The target is the protein component of bacterial ribonuclease P.

Target sequence: MKRKFRLRKSTEFQRVRRYGSSFAHPLIVLLALPNEQEFSRFGIAAGRSLGNAVHRNRAKRLMRAALQPLFRHVAPGWDVLLIARKPLLGASFPQIQSALSELSTRAKILTNAR

Starting antibody Fv, with the heavy and light chains each numbered sequentially: VH: QVQLQESGAELVRPGASVKLSCKASGYTFTMPYVNWVKQRPGQGLEWIGNIDTYDGSTNYNQKFKDKATLTVDKSSNTAYIQLSSPTSEDSAVYYCTRGDTPLDYWGQGTTLTVSA VL: DIQLTQSPALMSASPGEKVTMTCSASSSVFYMYWYQQKPRSSPKPWIYLTSRLESGVPARFSGSGSGTSYSLTISSMEAEDAATYYCQQNRDGLKTFGGGTKLELK

This is the structural model for those sequences.
């Protein structure tokens, strides 16, 4: 994922946490906030509740991989924060993909959303 | 089809704890939050708090933190609100709602009357 | 806590009139959400993300605003629009509602 499509600074993550709409799934929490860009940006987080750094990094890698096929279907102009929840580490990859798809639909951030 | 069925109207004396229920159907209960909202005549809507239906974690409006306790029973797809030490100020319609923003489905409301 | 003040608390409009009601926040929010409530019914989502209409909401409704000042507008009043409208914000996951604007048919 190109650098311009990432939330990078802690202030950007905090802005989405503070002002974004939140959508919960057992595996993932999705927060979405419109931005003023011609493209969407994505941030990925994993809390300390998931365990050590190995577990947290694995959760982030899984979410990045699951996001890749969905990325082009997200409408432009969204800042999206994905927060891994502990059950994600025990989920199959298709279950993680399904969770992202469900959350994106509920958040109305896909290209077919009005 | 999504439904949130709330328990029936309650009449209680001041100080007698009360527990209201909200039974969900037509969707996966453990996915969205459940919220509770209070409505008194002429006072509009007040958000009490929400509960993560998967892990039971809660977020409360500070005004209600010592008044309300939110719980869920995943086996029956039911959310609960317990009101401690009710007073006449607690007489209201209580709604359960699904989601976060917007609160996309609302129960029919439960009328609670606290009278001496 | 962010307090939301809706104005006016009560208003009337004849069929065909333009209606505008406001929602003022005590601190900056990013989005405003609006709900319609008719007597003996629970509130319904009406406008989300300040300006986007929920499914089934007539096109005569619109929402606008930013920062601390938001509004709901009906371009041409119809009898079915008589209801109470509530604004709601969600900053930091903490939801607060305005006191409501009751819109009556004149």
């Amino acid at each position: 994922m190109k650098r311009k499509f990432r939330l990078r600074k802690s202030t950007e993550f905090q802005r989405v946490r503070r002002y974004g709409s939140s959508f919960a799934h057992p595996l993932i929490v999705l927060l979405a906030l419109p931005n003023e860009q011609e493209f969407s940006r994505f941030g990925i987080a994993a809390g300390r509740s998931l365990g050590n750094a190995v577990h947290r990094n694995r959760a982030k890698r899984l979410m990045r991989a699951a996001l890749q096929p969905l990325f082009r279907h997200v409408a432009p102009g969204w800042d999206v924060l994905l927060i891994a929840r502990k059950p994600l580490l025990g989920a199959s990859f298709p279950q993680i993909q399904s969770a992202l798809s469900e959350l994106s639909t509920r958040a109305k951030i896909l290209t077919n959303a009005r | 089809q999504v439904q949130l069925q709330e328990s029936g109207a309650e009449l209680v004396r001041p100080g007698a704890s009360v527990k209201l229920s909200c039974k969900a159907s037509g969707y996966t209960f453990t996915m969205p939050y459940v919220n509770w909202v209070k409505q008194r005549p002429g006072q509009g809507l007040e958000w009490i708090g929400n509960i993560d239906t998967y892990d039971g974690s809660t977020n409360y409006n500070q005004k209600f933190k010592d008044k309300a306790t939110l719980t869920v029973d995943k086996s029956s797809n039911t959310a609960y609100i317990q009101l401690s030490s009710p007073t006449s100020e607690d007489s209201a319609v209580y709604y359960c709602t699904r989601g976060d923003t917007p609160l996309d489905y609302w129960g029919q409301g439960t009328t609670l009357t606290v009278s001496a | 806590d962010i307090q939301l003040t809706q104005s006016p608390a009560l208003m009337s409009a004849s069929p065909g009139e333009k209606v505008t009601m406001t929602c003022s926040a005590s601190s900056s929010v990013f989005y405003m959400y609006w709900y319609q409530q008719k007597p003996r019914s629970s509130p319904k989502p009406w406008i989300y993300l300040t300006s986007r209409l929920e499914s089934g909401v007539p096109a005569r409704f619109s929402g606008s605003g930013s920062g601390t000042s938001y509004s709901l507008t009906i371009s041409s009043m119809e009898a079915e629009d008589a209801a109470t409208y509530y604004c709601q914000q969600n900053r930091d996951g903490l939801k607060t509602f305005g006191g409501g604007t009751k819109l009556e048919l004149k």

Every structure and every verdict on binding here comes from a computed prediction, not a measurement.

The first candidate makes two swaps, heavy D100T and light E54A. All told, this variant is predicted to bind the target far more weakly than its parent, the starting sequence. Heavy D100, in CDR-H3, hydrogen bonds to the target's S22 and its backbone, while light E54, in CDR-L2, forms a salt bridge with the target's K108. The swaps remove both negative charges, and the model finds no reliable placement for the antibody. Either could be responsible.

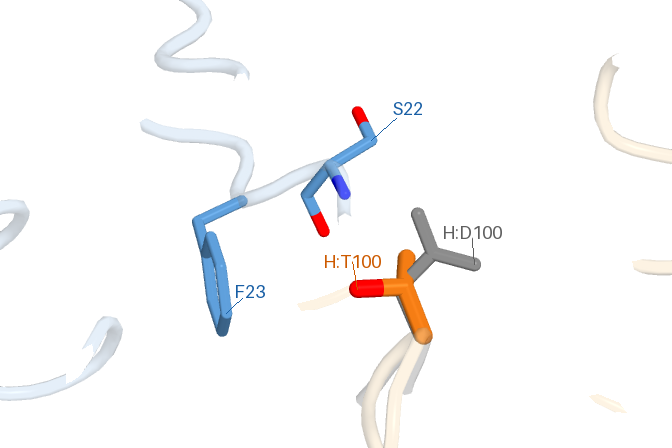
Heavy D100T near target S22 and F23, with the variant laid onto the parent's pose; close-ups show the old side chain in gray, the new one in orange and target residues in blue. Only one of the repeated predictions is pictured each time, with dashes for its possible hydrogen bonds; a bond that most other predictions lack is treated as absent in the text.

With light E54V alone in place, the binder appears in the prediction to fall far short of the parent sequence. Valine cannot pair with the target's K108 as glutamate does, and again no dependable complex emerges. The charge probably matters at this stage, and its loss could be enough to explain the previous result.

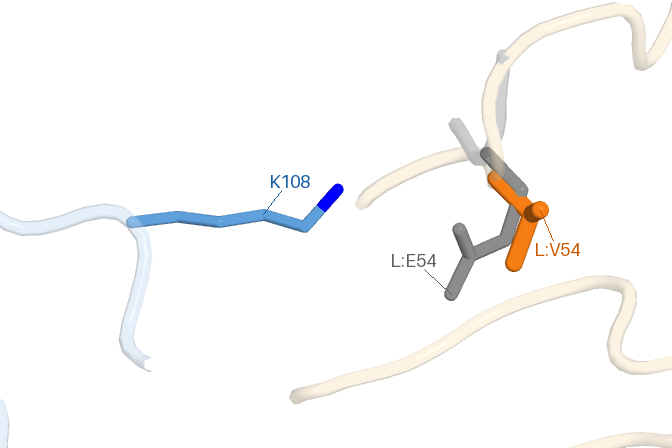
Light E54V beside target K108.

The interface after heavy M31I, in CDR-H1, is predicted to be more stable. Methionine lies against the target's H25, P26 and E102, whereas the shorter, branched isoleucine only grazes A24, P26, E102 and R106. The gains are elsewhere: heavy P32 settles against the target's A24 and H25, and heavy T101 hydrogen bonds to the backbone of S22. The benefit may come from how these neighbors sit. This candidate becomes the parent sequence.

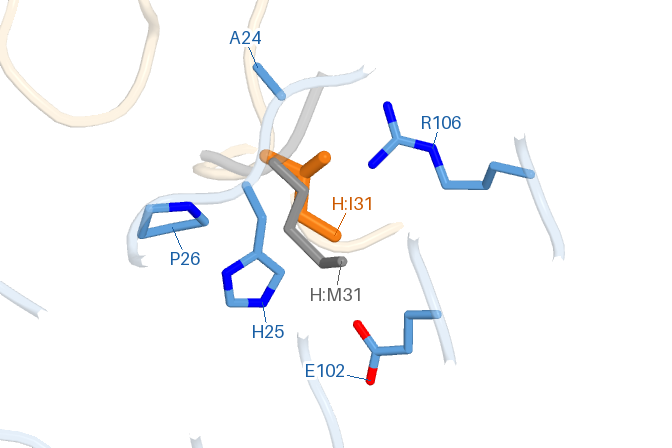
Heavy M31I among target A24, H25, P26, E102 and R106.

The binder with light D92E, in CDR-L3, is expected to bind far less avidly than the parent sequence. Glutamate keeps everything aspartate has with the target's R18: the salt bridge, the packing and the hydrogen bond between backbones. Only the neighboring light R91 loses its packing against R18. The extra methylene may crowd this spot, but the contacts hardly explain so large a drop.

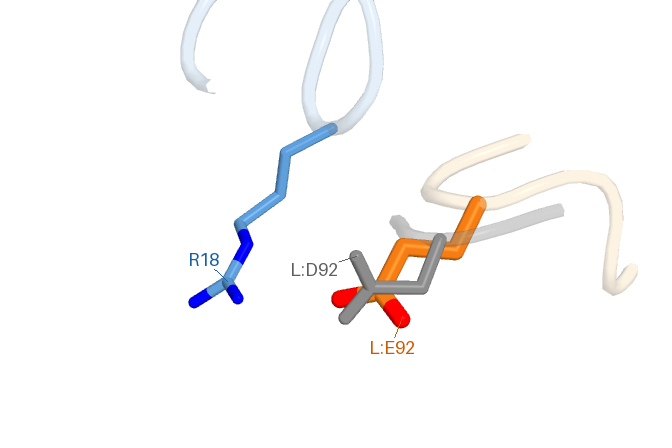
Light D92E beside target R18.

Should heavy T30K and light D92Y be adopted, the model expects the target to be held far more weakly. Heavy T30, in CDR-H1, only brushes the target's P26, while light D92 is closely engaged with R18. The variant has no trustworthy pose to inspect. Trading a salt bridge for a bulky, neutral ring is a likely cost, though a lysine added against this basic target could also contribute.

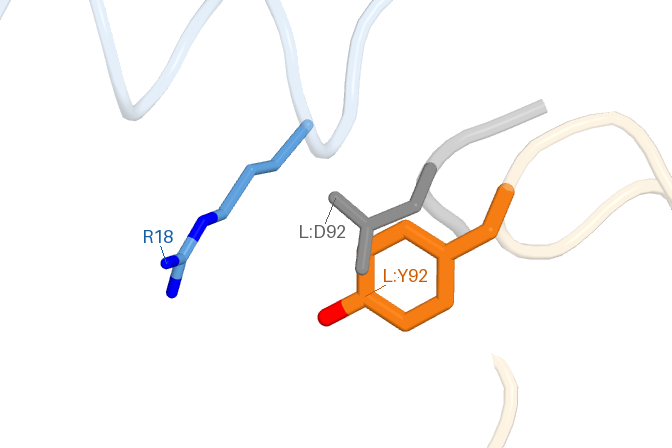
Light D92Y beside target R18.

Next come heavy G99F, in CDR-H3, and light V29I, in CDR-L1. All told, the variant binds more strongly in the prediction. Glycine has no lasting contact, but phenylalanine rests against the target's R106, and an aromatic face suits arginine's flat guanidinium group and long stem. Light 29 gives up a faint touch on the target's Y19. Meanwhile light Y48 picks up packing against K108, and light L49 leaves P34 and W78. The new ring is the likelier source of the gain, though it is not tested alone. Both swaps join the parent sequence.

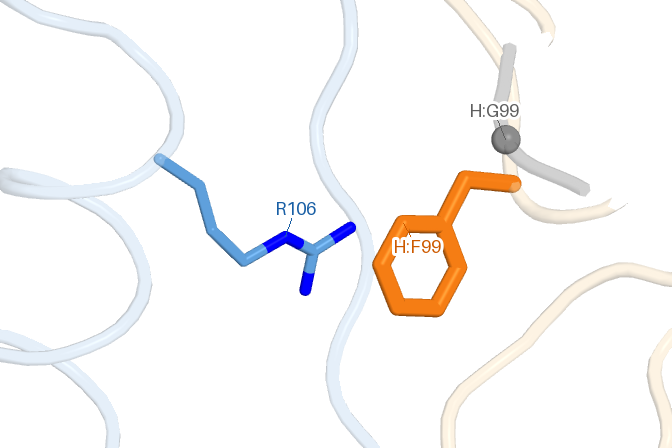
Heavy G99F beside target R106.

With heavy I31S and heavy F99W in place, the binder is predicted to underperform the parent sequence by a wide margin. Serine exchanges isoleucine's glancing contacts for a hydrogen bond to the target's E102, and tryptophan still lies against R106. The contacts alone don't account for the loss. Position 31 may need a hydrophobic side chain, or the larger ring may fit poorly at 99.

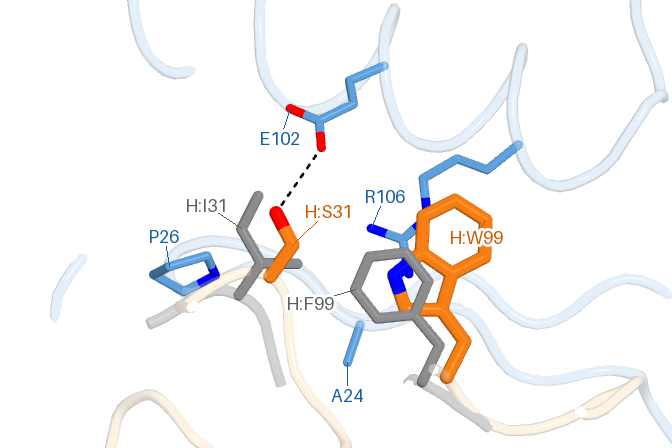
Heavy I31S and F99W with target A24, P26, E102 and R106.

The interface after heavy P32A and light Y48L is far less stable, according to the model. In the parent, heavy P32 sits against the target's A24 and H25, and the framework residue light Y48 lies along K108. The variant cannot be placed with any certainty. Alanine may loosen a loop that proline stiffens, and leucine offers lysine no aromatic face, but the two effects cannot be separated.

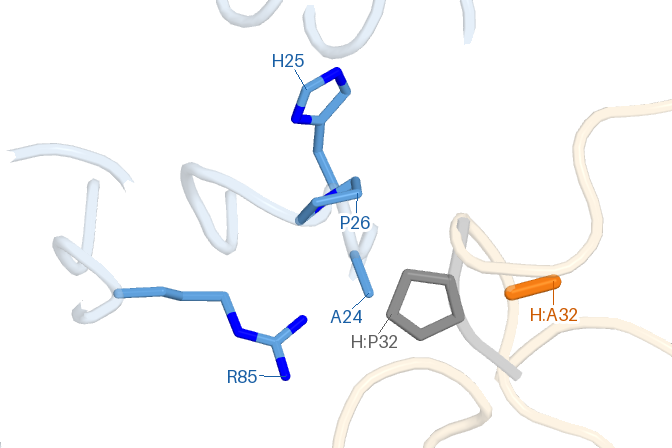
Heavy P32A near target A24, H25, P26 and R85.

The binder with light F30H and light Y31I, both in CDR-L1, is expected to bind more avidly than the parent sequence. Histidine keeps phenylalanine's contacts with the target's Y19 and L33, using a smaller, more polar ring. At 31, tyrosine leans on the target's P34, while isoleucine nestles against G20 and L33. Light L49 also regains its contact with W78. Compact side chains plausibly fit this patch more closely, though neither swap can claim the credit alone. Both are carried into the parent sequence.

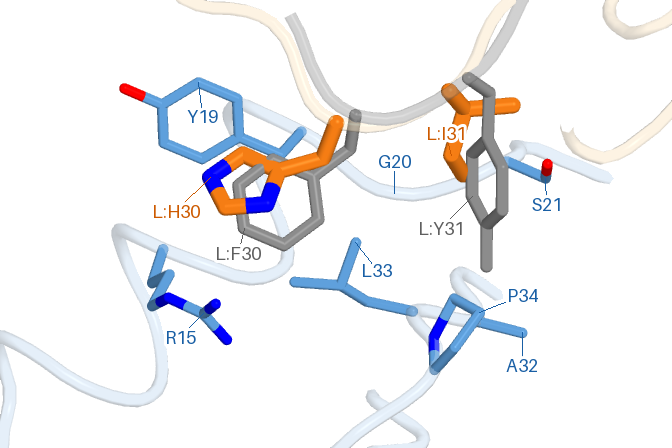
Light F30H and Y31I with target R15, Y19, G20, S21, A32, L33 and P34.

Should heavy D52N and light L49Y be adopted, the target is predicted to be held about as tightly as before. In CDR-H2, neutral asparagine gives up aspartate's salt bridge with the target's R85. In CDR-L2, tyrosine keeps leucine's contact with W78, reaches S21 and hydrogen bonds to the backbone of A107. Light I31 also meets the target's P34, and light R52 bonds to the backbone of K108. Gains may offset the loss, or both swaps may matter little. The parent sequence stays unchanged.

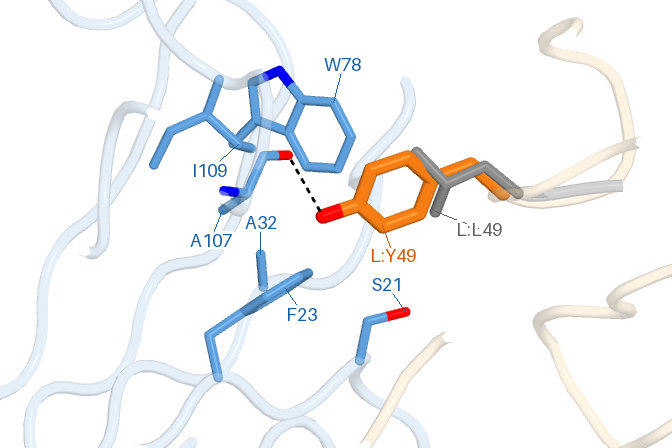
Light L49Y among target S21, F23, A32, W78, A107 and I109.

All told, the variant with heavy P32V and heavy F99D is computed to bind far more weakly. Valine abandons proline's contacts with the target's A24 and H25 and just skims R106. Aspartate might seem a natural partner for that arginine, yet it makes no lasting contact where phenylalanine packs. Heavy I31 gains contacts with P26 and R106, and heavy D100 leaves S22 for R106. Both loops appear to lose their seating along the target's strand.

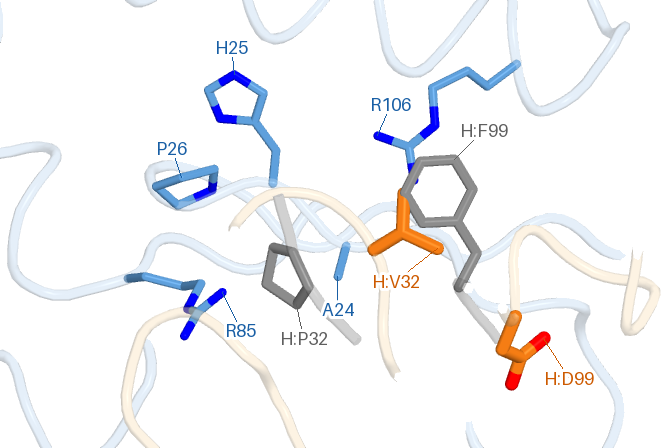
Heavy P32V and F99D near target A24, H25, P26, R85 and R106.

With heavy D100Y in place, the modelled binder appears to trail the parent sequence badly. Tyrosine still presses against the target's S22, but aspartate's hydrogen bond is gone, along with its charge. Since this swap stands alone, it is good evidence that the site prefers a small, acidic hydrogen bond acceptor to a large ring.

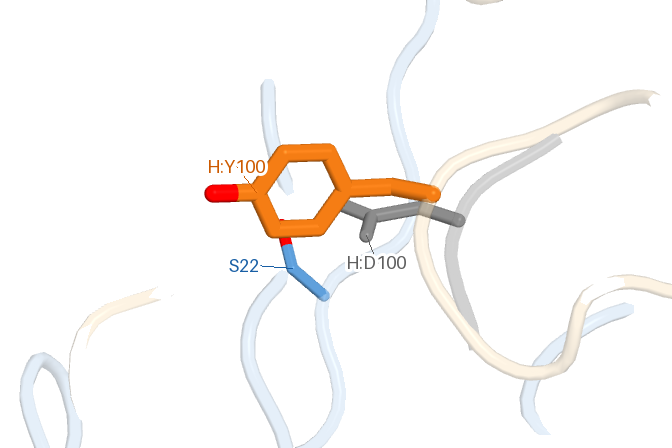
Heavy D100Y beside target S22.

The interface after heavy I31L is predicted to be about as stable as before. Leucine lies against the target's H25 and E102, much as methionine does, in place of isoleucine's light touches on A24, P26 and R106. Either branched hydrophobic side chain seems to serve, so the exact partners probably matter little here. The parent sequence keeps isoleucine.

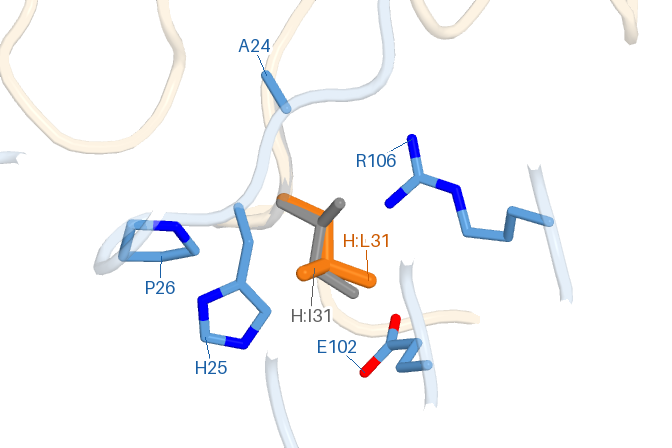
Heavy I31L among target A24, H25, P26, E102 and R106.

The binder with heavy T30P and heavy D55E is expected to bind less avidly than the parent sequence. Proline brushes the target's P26 just as threonine does. In CDR-H2, the longer glutamate loses aspartate's salt bridge with R85 and merely skims S49 and K86. Heavy Y33 gains a hydrogen bond to R85 and heavy Y54 moves from P26 to K86, but heavy F99 leaves R106 and heavy D100 loses its bond to S22. Heavy R98 also comes near the like-charged R106. Either swap could drive this broad shift.

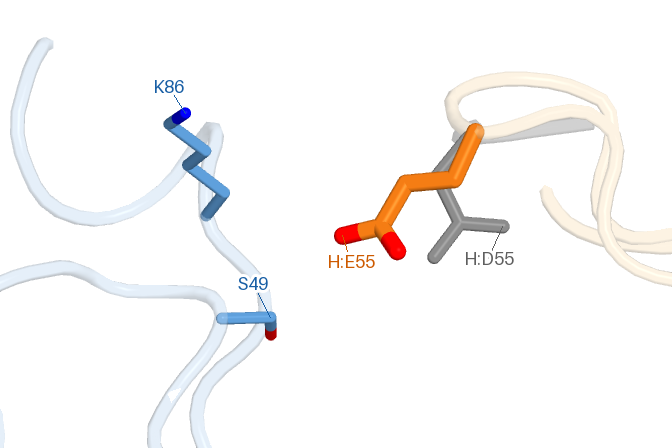
Heavy D55E near target S49 and K86, with the old binder laid onto the new pose.

Should heavy D52L and light I29V be adopted, the prediction is a far weaker hold on the target. Leucine removes the salt bridge with the target's R85, valine restores the starting residue at a position that at most grazes Y19, and no convincing complex results. The earlier candidate with asparagine at heavy 52 also lacks that bridge without a net penalty, so the trouble may be a hydrophobic group in a polar site. The reversion may contribute too.

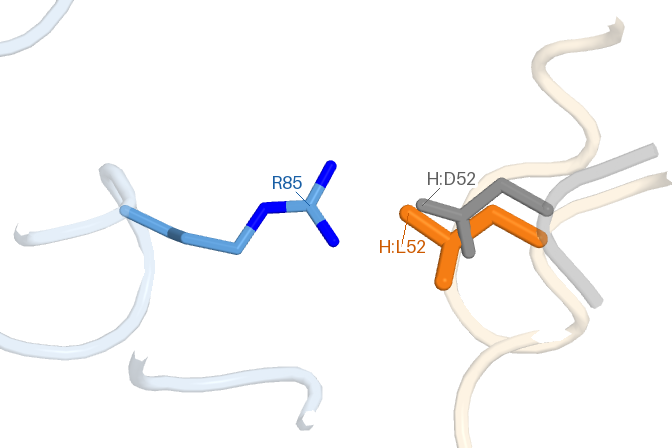
Heavy D52L beside target R85.

All told, the heavy Y33L variant is predicted to bind about the same as the parent sequence. This CDR-H1 tyrosine rests on the target's A24, while leucine makes no persistent contact. That packing apparently adds little, perhaps because heavy P32 also covers A24. The swap is not kept.

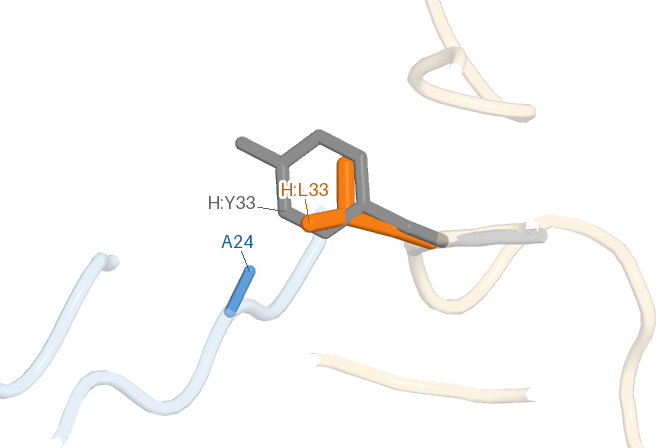
Heavy Y33L beside target A24.

With heavy F99Q and light H30W in place, the binder is expected to underperform the parent sequence severely. Glutamine only skirts the target's S22 and R106, losing phenylalanine's packing. Tryptophan keeps histidine's contacts with Y19 and L33 and adds a hydrogen bond to the backbone of P34. Heavy I31 gains H25, but heavy P32 lifts off A24 and H25, and heavy D100 trades its hydrogen bond with S22 for a salt bridge with R106. The resemblance to the F99D candidate hints that the ring at 99 helps position its neighbors, although neither case isolates it.

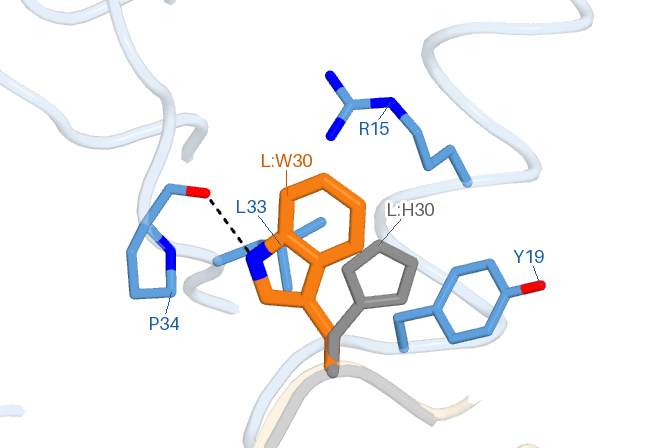
Light H30W with target R15, Y19, L33 and P34.

The interface after light I31F and light R52W is less stable in the prediction. Phenylalanine adds the target's S21 and P34 to isoleucine's contacts with G20 and L33. In CDR-L2, however, tryptophan fails to keep arginine's contact with the target's W78. Light L49 also loses W78 and heavy D100 stops packing against S22, while light Y48 gains a hydrogen bond to K108. Leaving W78 uncovered may cost more than the added contacts repay.

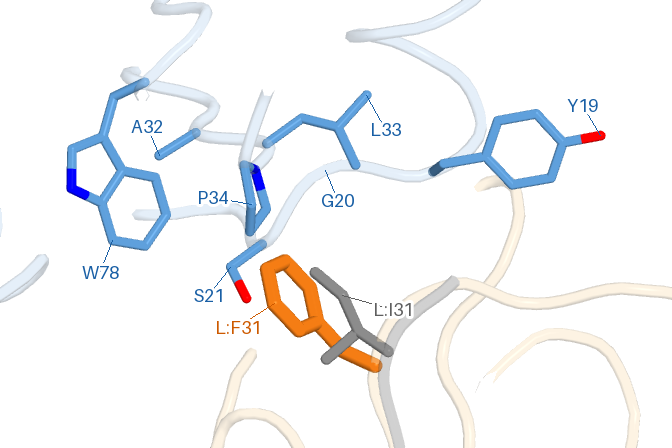
Light I31F among target Y19, G20, S21, A32, L33, P34 and W78.

The best design overall carries heavy M31I and G99F with light V29I, F30H and Y31I. It is predicted to bind far better than the starting antibody, with a confidently modelled interface.

Final sequence: VH: QVQLQESGAELVRPGASVKLSCKASGYTFTIPYVNWVKQRPGQGLEWIGNIDTYDGSTNYNQKFKDKATLTVDKSSNTAYIQLSSPTSEDSAVYYCTRFDTPLDYWGQGTTLTVSA VL: DIQLTQSPALMSASPGEKVTMTCSASSSIHIMYWYQQKPRSSPKPWIYLTSRLESGVPARFSGSGSGTSYSLTISSMEAEDAATYYCQQNRDGLKTFGGGTKLELK

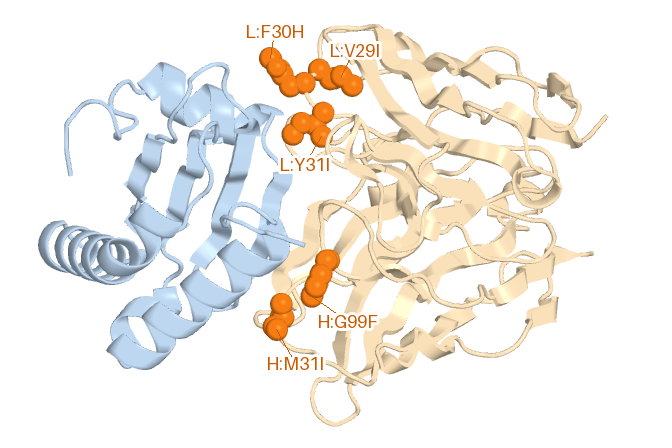
The final complex, with the target in pale blue, the binder in pale orange and the side chains that differ from the start as orange spheres.

The predictions favor a binder that follows the target's strand from S21 to H25 and meets the surrounding arginines with short acids or an aromatic face. Along the strand, they favor aspartate at heavy 100 for S22, supported by hydrogen bonds from heavy T101 and light Y33, and proline at heavy 32 against A24 and H25. Heavy 31 does well with isoleucine or leucine, and heavy 33 can spare its ring.

Among the target's basic residues, R18 is best served by aspartate at light 92, R85 by aspartates at heavy 52 and 55, and R106 by phenylalanine at heavy 99. Light Y48 lies along K108, and light E54 looks worth keeping, although its salt bridge to K108 is not evident in the final model. The target's Y19, G20 and L33 suit compact residues at light 30 and 31, while light L49 and R52 cover W78.

The predictions argue against lengthening the aspartate at light 92, replacing acids with hydrophobic residues, and putting polar side chains at heavy 99. Bigger rings and extra contacts bring no dependable gain, especially when they come with a loss at S22 or W78. Many of these preferences rest on paired swaps, so the firmest are those tested alone, at heavy 31, 33 and 100 and light 54 and 92.